User: How does this starting nanobody sit on its target, uroporphyrin-III C-methyltransferase from Alphaproteobacteria?

Nanobody: EVQLVESGGGLVKPGGSLRLSCAASGFTMSRYTNFWFRQAPGKEREFVSAINAKGEPQYADSVKGRFTISRDNAKNSLYLQMNSLRAEDTAVYYCVTLDQSGTRHFVYWGQGTLVTVSS

Target: MARFPLIVARVYDPPESMVGAHLLVDRLWPRGISKARLRPDDWPKEVTPSTALRQWLHADPGRWPEFRERYEAELAANPAAVERCLDWCRKGPVTLLTAAHDRDHNHAVVLRDWLDARL

Structure prediction before any mutation:
Amino acid sequence: MARFPLIVARVYDPPESMVGAHLLVDRLWPRGISKARLRPDDWPKEVTPSTALRQWLHADPGRWPEFRERYEAELAANPAAVERCLDWCRKGPVTLLTAAHDRDHNHAVVLRDWLDARL
Amino acid sequence: EVQLVESGGGLVKPGGSLRLSCAASGFTMSRYTNFWFRQAPGKEREFVSAINAKGEPQYADSVKGRFTISRDNAKNSLYLQMNSLRAEDTAVYYCVTLDQSGTRHFVYWGQGTLVTVSS
Repeated sequence: MARFPLIVARVYDPPESMVGAHLLVDRLWPRGISKARLRPDDWPKEVTPSTALRQWLHADPGRWPEFRERYEAELAANPAAVERCLDWCRKGPVTLLTAAHDRDHNHAVVLRDWLDARL
Repeated sequence: EVQLVESGGGLVKPGGSLRLSCAASGFTMSRYTNFWFRQAPGKEREFVSAINAKGEPQYADSVKGRFTISRDNAKNSLYLQMNSLRAEDTAVYYCVTLDQSGTRHFVYWGQGTLVTVSS
């Protein structure tokens, strides 16, 4: 059975680069962008990395491989929050939005891969 | 240069049918996921239908059984057959392509074609 596309974009990217439902997957509202401009379809804060884990990675970006494992453990422990995102993915295309600067090494990429594996 | 050009929009009575076309140039449509999106006045853009590179179609719940997406690879064109049209189908319809072949994705939009369903 074919599944809908699931992509990651930065909140600062042009809206034209996004498809489907926009899920904001940062714990805090991104700086410098209004709610009228971003207008996410959902803000599932519960699916985002814990504050401790986010701060731990921020202190040393070289921790990325271990961050991935630890965040995956948090996702495994929070099936209700994951299901909220999966419900969106089953209805249509989804863009996961983050303010994270590093486009390759961020929690939204981990979340995308986690959701992809369960669709 | 990538271009998507929609045509076939117009005025149609409730219960009627209309076929939208989208001609692509500058790339091969069948390598990517192609979409129809629509935007009604005062509303957000809404997913309508998709067809992936394997030719597998998907539909929003609101159009299942009434709309049929197809792609003609020889003509590099995407189609949307719309049957049993309703007033709520009134919108500008957009042809969209998602390129996920590289490390980053790109989304290409056509200019839109207006469909008006009115008694």

Reply: Its CDR3 lies across target P5, I7, S17 and V19, with CDR1 also at P5 and CDR2 near the target's N-terminus. In the framework, F37 covers target V19 and G20, F47 meets target F4, G92 and P93, W109 holds target E16, and E44 forms a salt bridge with target R39. Numbering runs sequentially along each chain, without an antibody scheme. All structures and outcomes here are computed predictions, plausible but untested.

User: Up, down or flat: binding after the binder substitution T103→V?

Reply: Down, by prediction. This CDR3 threonine has no stable target contact, yet replacing its hydroxyl with a methyl leaves the binder without a reliable placement. The contacts don't explain why.

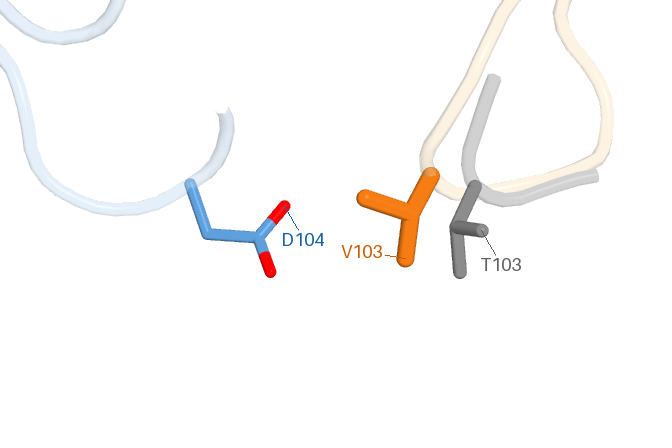
Binder T103→V near target D104, with the old side chain gray, the new one orange and the target blue. Throughout, dashed lines are the polar contacts of just the one model drawn; only those that persist from model to model count as bonds in the text.

User: Is it true that R104→Y would leave binding unaffected?

Reply: No, predicted binding drops. This CDR3 arginine sits near the like-charged target R103. Tyrosine removes a positive charge, but the variant has no dependable pose, so the cause of the loss is unclear.

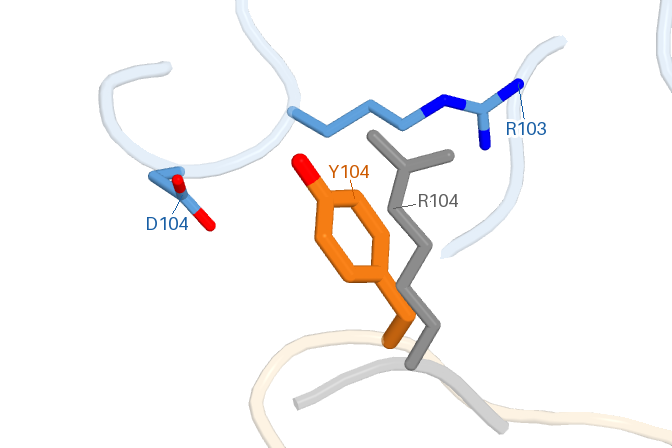
Binder R104→Y with target R103 and D104.

User: Would you expect E56→Q to destabilise the complex?

Reply: No, stability likely stays about the same. Either residue at this CDR2 position rests against target A2, suggesting that the charge matters little.

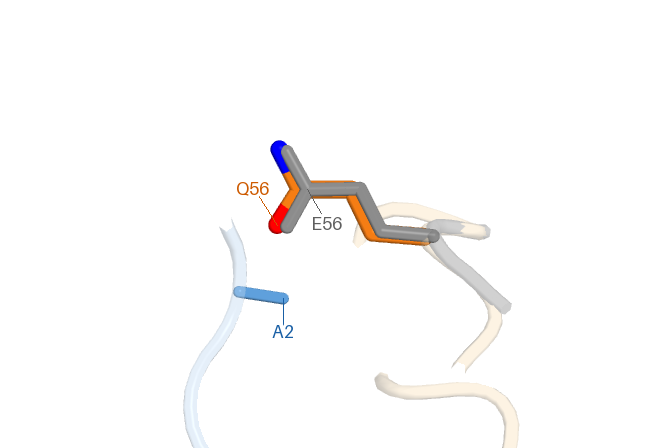
Binder E56→Q with target A2.

User: Is binding up, down or flat after Q58→V?

Reply: Flat, as modelled. In CDR2, valine keeps glutamine's contact with target A2 and F4 but loses its hydrogen bond to the A2 backbone. That bond seems dispensable, as do the contacts lost elsewhere with target P5, G20 and G92.

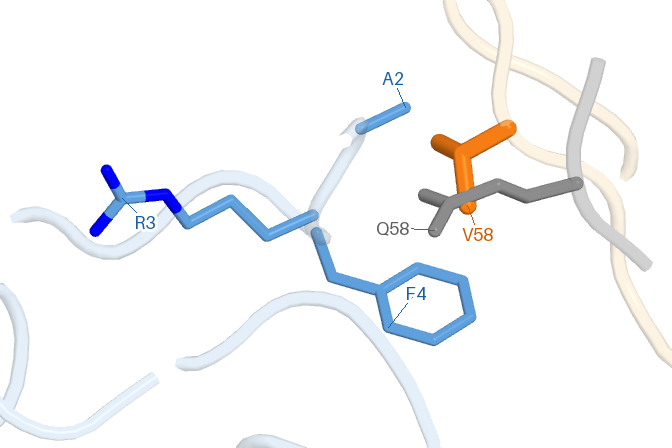
Binder Q58→V with target A2, R3 and F4.

User: Would F35→L leave binding unchanged?

Reply: No, predicted binding rises sharply, and this becomes the parent sequence for the next round. In CDR1, phenylalanine presses against target P5 and P93, whereas leucine only grazes them. Binder T33 loses target P5, but binder Q100 gains contact with target I7, and binder Q100 and H105 gain hydrogen bonds to the target backbone at L6 and V8. The smaller side chain may let CDR3 settle against that strand.

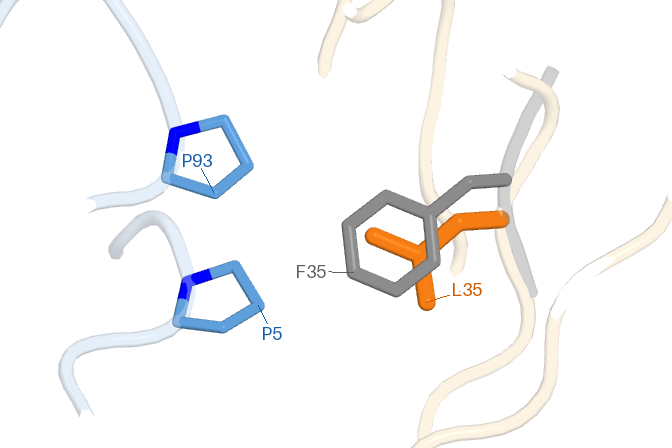
Binder F35→L with target P5 and P93.

User: Should H105→I destabilise the complex?

Reply: Yes, the complex is likely much less stable. This CDR3 histidine touches target I7 and A9 and hydrogen-bonds to the backbone of target V8 and S17. Isoleucine, lacking polar side-chain atoms, keeps only I7, and binder Q100 loses its bond to target L6. A new salt bridge from binder R104 to target D13 apparently cannot compensate.

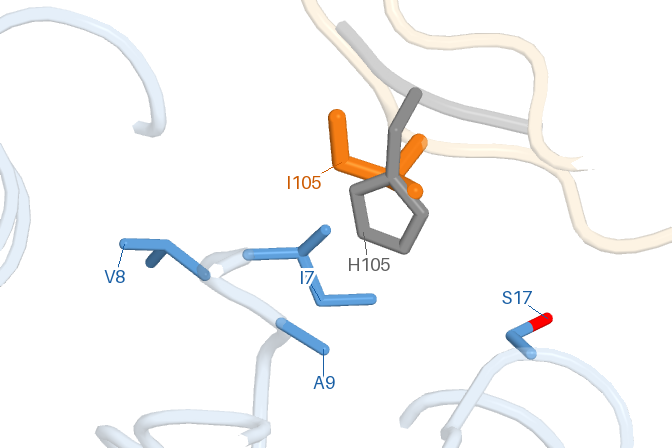
Binder H105→I with target I7, V8, A9 and S17.

User: Up, down or flat after S101→V?

Reply: Predicted binding goes up, and V101 joins the parent sequence. Neither residue steadily touches the target, but its CDR3 neighbours gain. Binder G102's backbone bonds to target R112, binder T103 bonds to target D104 and leans on V109, and binder R104 escapes the like-charge pairing with target R103. Branched valine may favor a better-fitting loop shape.

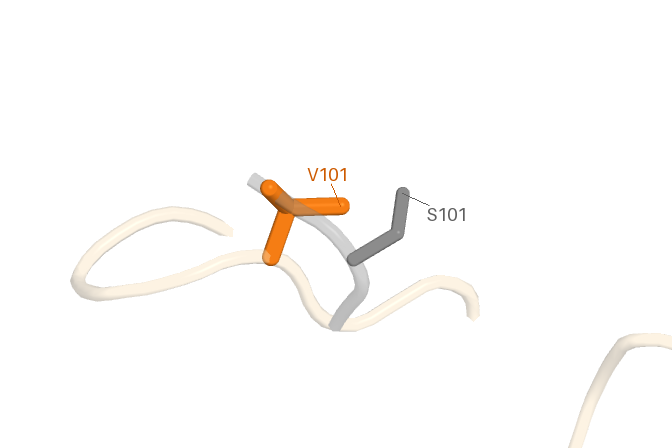
Binder S101→V, with no target residue near enough to draw.

User: Is binding unaffected by L35→F?

Reply: No, it is expected to drop. Restoring phenylalanine brings back fuller contact with target P5 and P93, so more contact here need not help. The ring may be too bulky for the best fit.

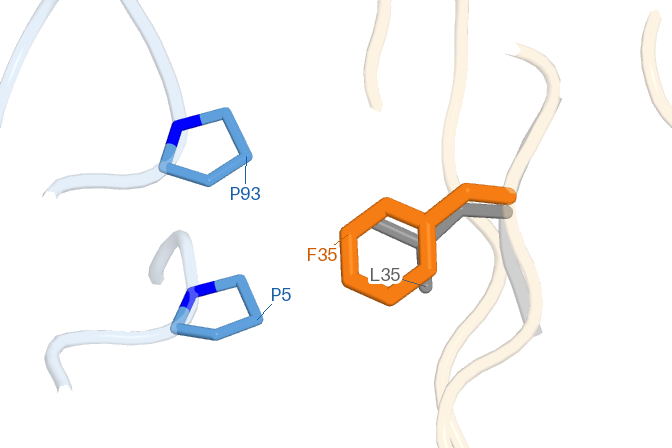
Binder L35→F with target P5 and P93.

User: Would F106→L make the complex less stable?

Reply: Yes, it likely would. Neither side chain has a lasting target contact, but CDR3 shifts. Binder L98 loses target I7, binder Q100 loses its bond to target L6, and the bond to target R112 passes from binder G102 to T103. Binder R104 again approaches the charge of target R103. Phenylalanine may brace the loop.

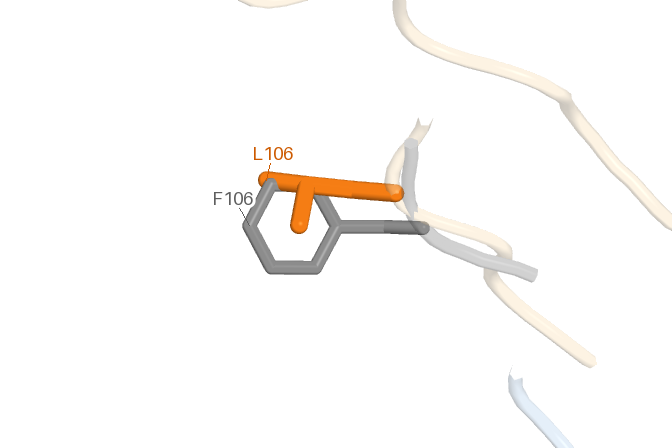
Binder F106→L, with no target residue near enough to draw.

User: Which way does binding go with T103→I?

Reply: Far down, by prediction. Isoleucine keeps threonine's contact with target D104 and V109 and adds R112, but cannot hydrogen-bond to D104. Leaving that carboxylate beside a nonpolar group probably costs more than the added contact repays.

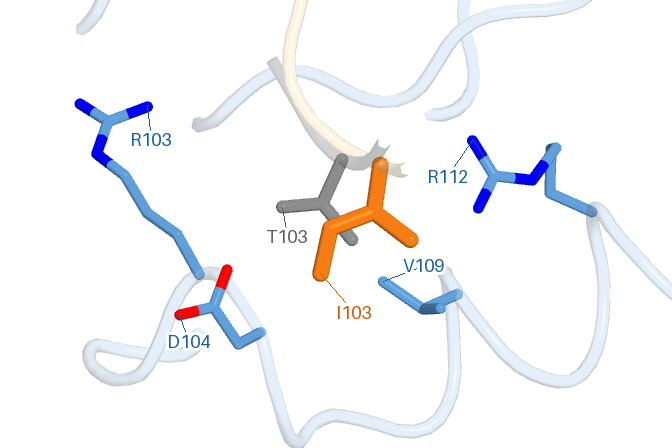
Binder T103→I with target R103, D104, V109 and R112.

User: Is it true that Q58→G makes no difference to binding?

Reply: No, modelled binding rises, and G58 enters the parent sequence. Glycine gives up glutamine's hold on target A2 and only brushes target M1 and F4. The contacts alone don't explain the gain. Since valine makes little difference here, the target's N-terminus may benefit from having no side chain in its way.

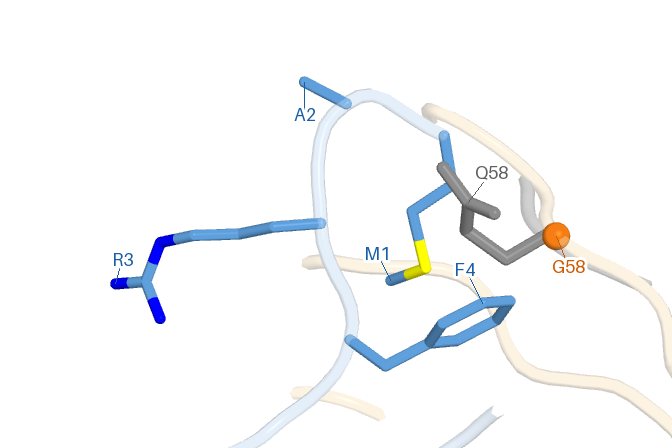
Binder Q58→G with target M1, A2, R3 and F4.

User: Would you expect L35→Y to destabilise the complex?

Reply: Yes, the predicted loss is large. Like phenylalanine, tyrosine lies against target P5 and P93, which leucine only skims. An aromatic ring again seems to crowd this spot.

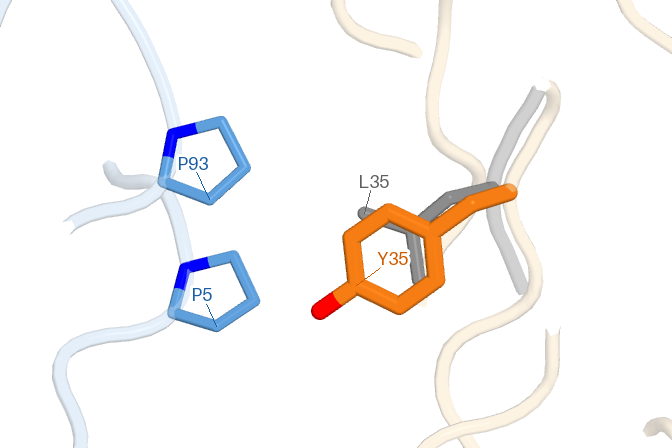
Binder L35→Y with target P5 and P93.

User: Up, down or flat: binding after T103→Y?

Reply: Flat in the prediction, so the parent sequence keeps threonine. Tyrosine stays against target V109 and trades the hydrogen bond to target D104 for one to D113, while binder G102 loses its bond to target R112. With valine and isoleucine both faring worse, a hydroxyl able to reach an acidic residue seems useful.

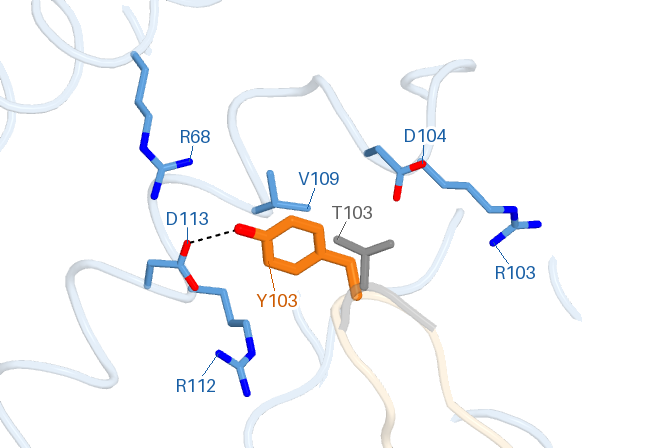
Binder T103→Y with target residues including D104, V109, R112 and D113.

User: Would V107→D leave binding as it is?

Reply: No, predicted binding falls steeply. This CDR3 valine nestles against target S17 and V19, while the aspartate variant cannot be placed with confidence. Burying a charge against V19 is a plausible cause.

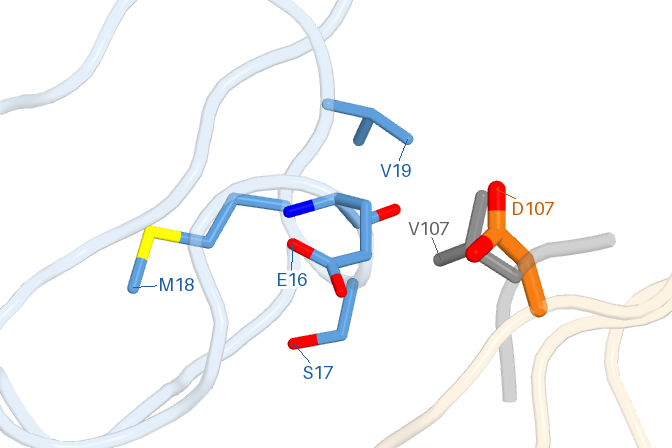
Binder V107→D with target E16, S17, M18 and V19.

User: Does P57→Y destabilise the complex?

Reply: No, stability is likely much the same. This CDR2 proline shares a backbone-to-backbone hydrogen bond with target M1. Tyrosine loses it and just reaches target A2, suggesting that the bond is not essential.

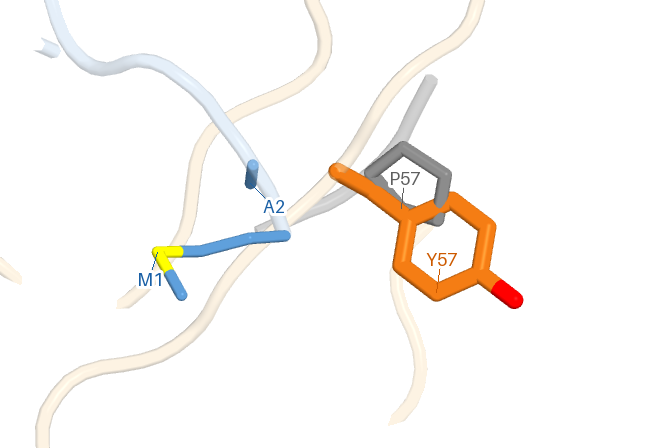
Binder P57→Y with target M1 and A2.

User: Is binding up, down or flat with P57→G?

Reply: Flat, as computed, so proline stays. Glycine preserves the backbone bond to target M1, and the side chain here appears to matter little.

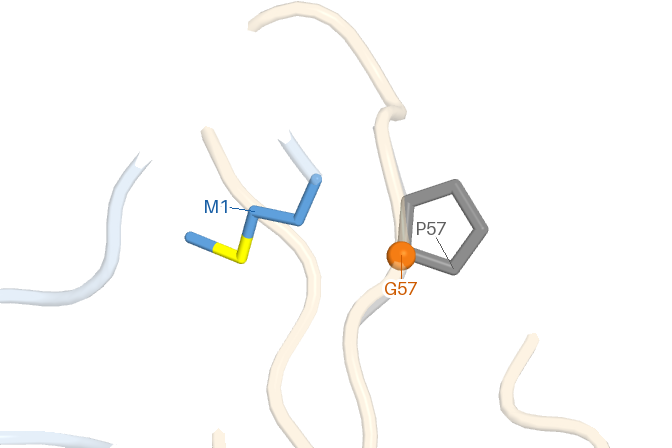
Binder P57→G with target M1.

User: Is it true that A50→K would leave binding unaffected?

Reply: No, binding is predicted to drop greatly. This CDR2 alanine sits against target M1, and with lysine no trustworthy pose emerges. A long, charged side chain probably fits poorly beside that methionine.

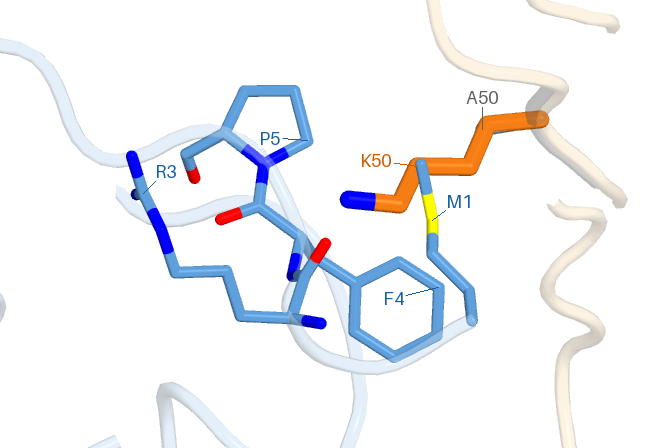
Binder A50→K, laid onto the parent sequence's pose, with target M1, R3, F4 and P5.

User: Which design is best overall, and what does this target want from a binder?

Reply: The best carries F35→L, Q58→G and S101→V. It is predicted to bind far better than the start, with a confidently modelled interface.

Its sequence: EVQLVESGGGLVKPGGSLRLSCAASGFTMSRYTNLWFRQAPGKEREFVSAINAKGEPGYADSVKGRFTISRDNAKNSLYLQMNSLRAEDTAVYYCVTLDQVGTRHFVYWGQGTLVTVSS

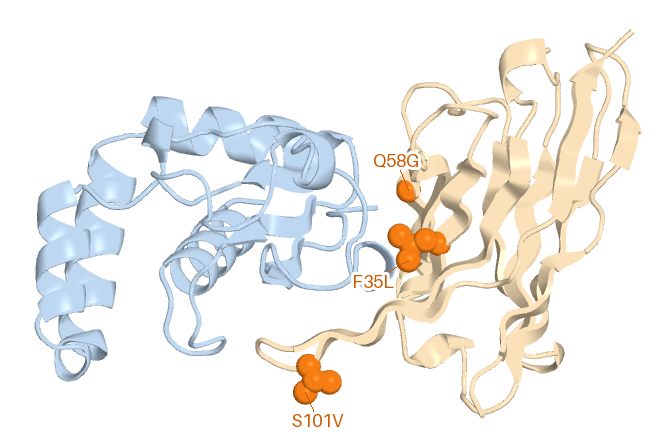
The whole final complex, with the target pale blue, the binder pale orange and the side chains that differ from the start as orange spheres.

The predictions favor a CDR3 that hydrogen-bonds to the target's L6–A9 strand through Q100 and H105, with nonpolar L98 and V107 alongside. They favor a hydroxyl at binder position 103, and V101 and F106 apparently support the loop's shape. Binder R104 seems worth keeping and ends up in a salt bridge with target D104. Framework F37, E44, R45, F47 and W109 also line the interface, though no round tests them.

Elsewhere on the binder, the predictions favor modest size: leucine at 35, alanine at 50 and glycine at 58. Positions 56 and 57 tolerate the substitutions tried. The changes to avoid are aromatic rings at 35, lysine at 50, tyrosine at 104, aspartate at 107, and purely nonpolar replacements at 103 or 105.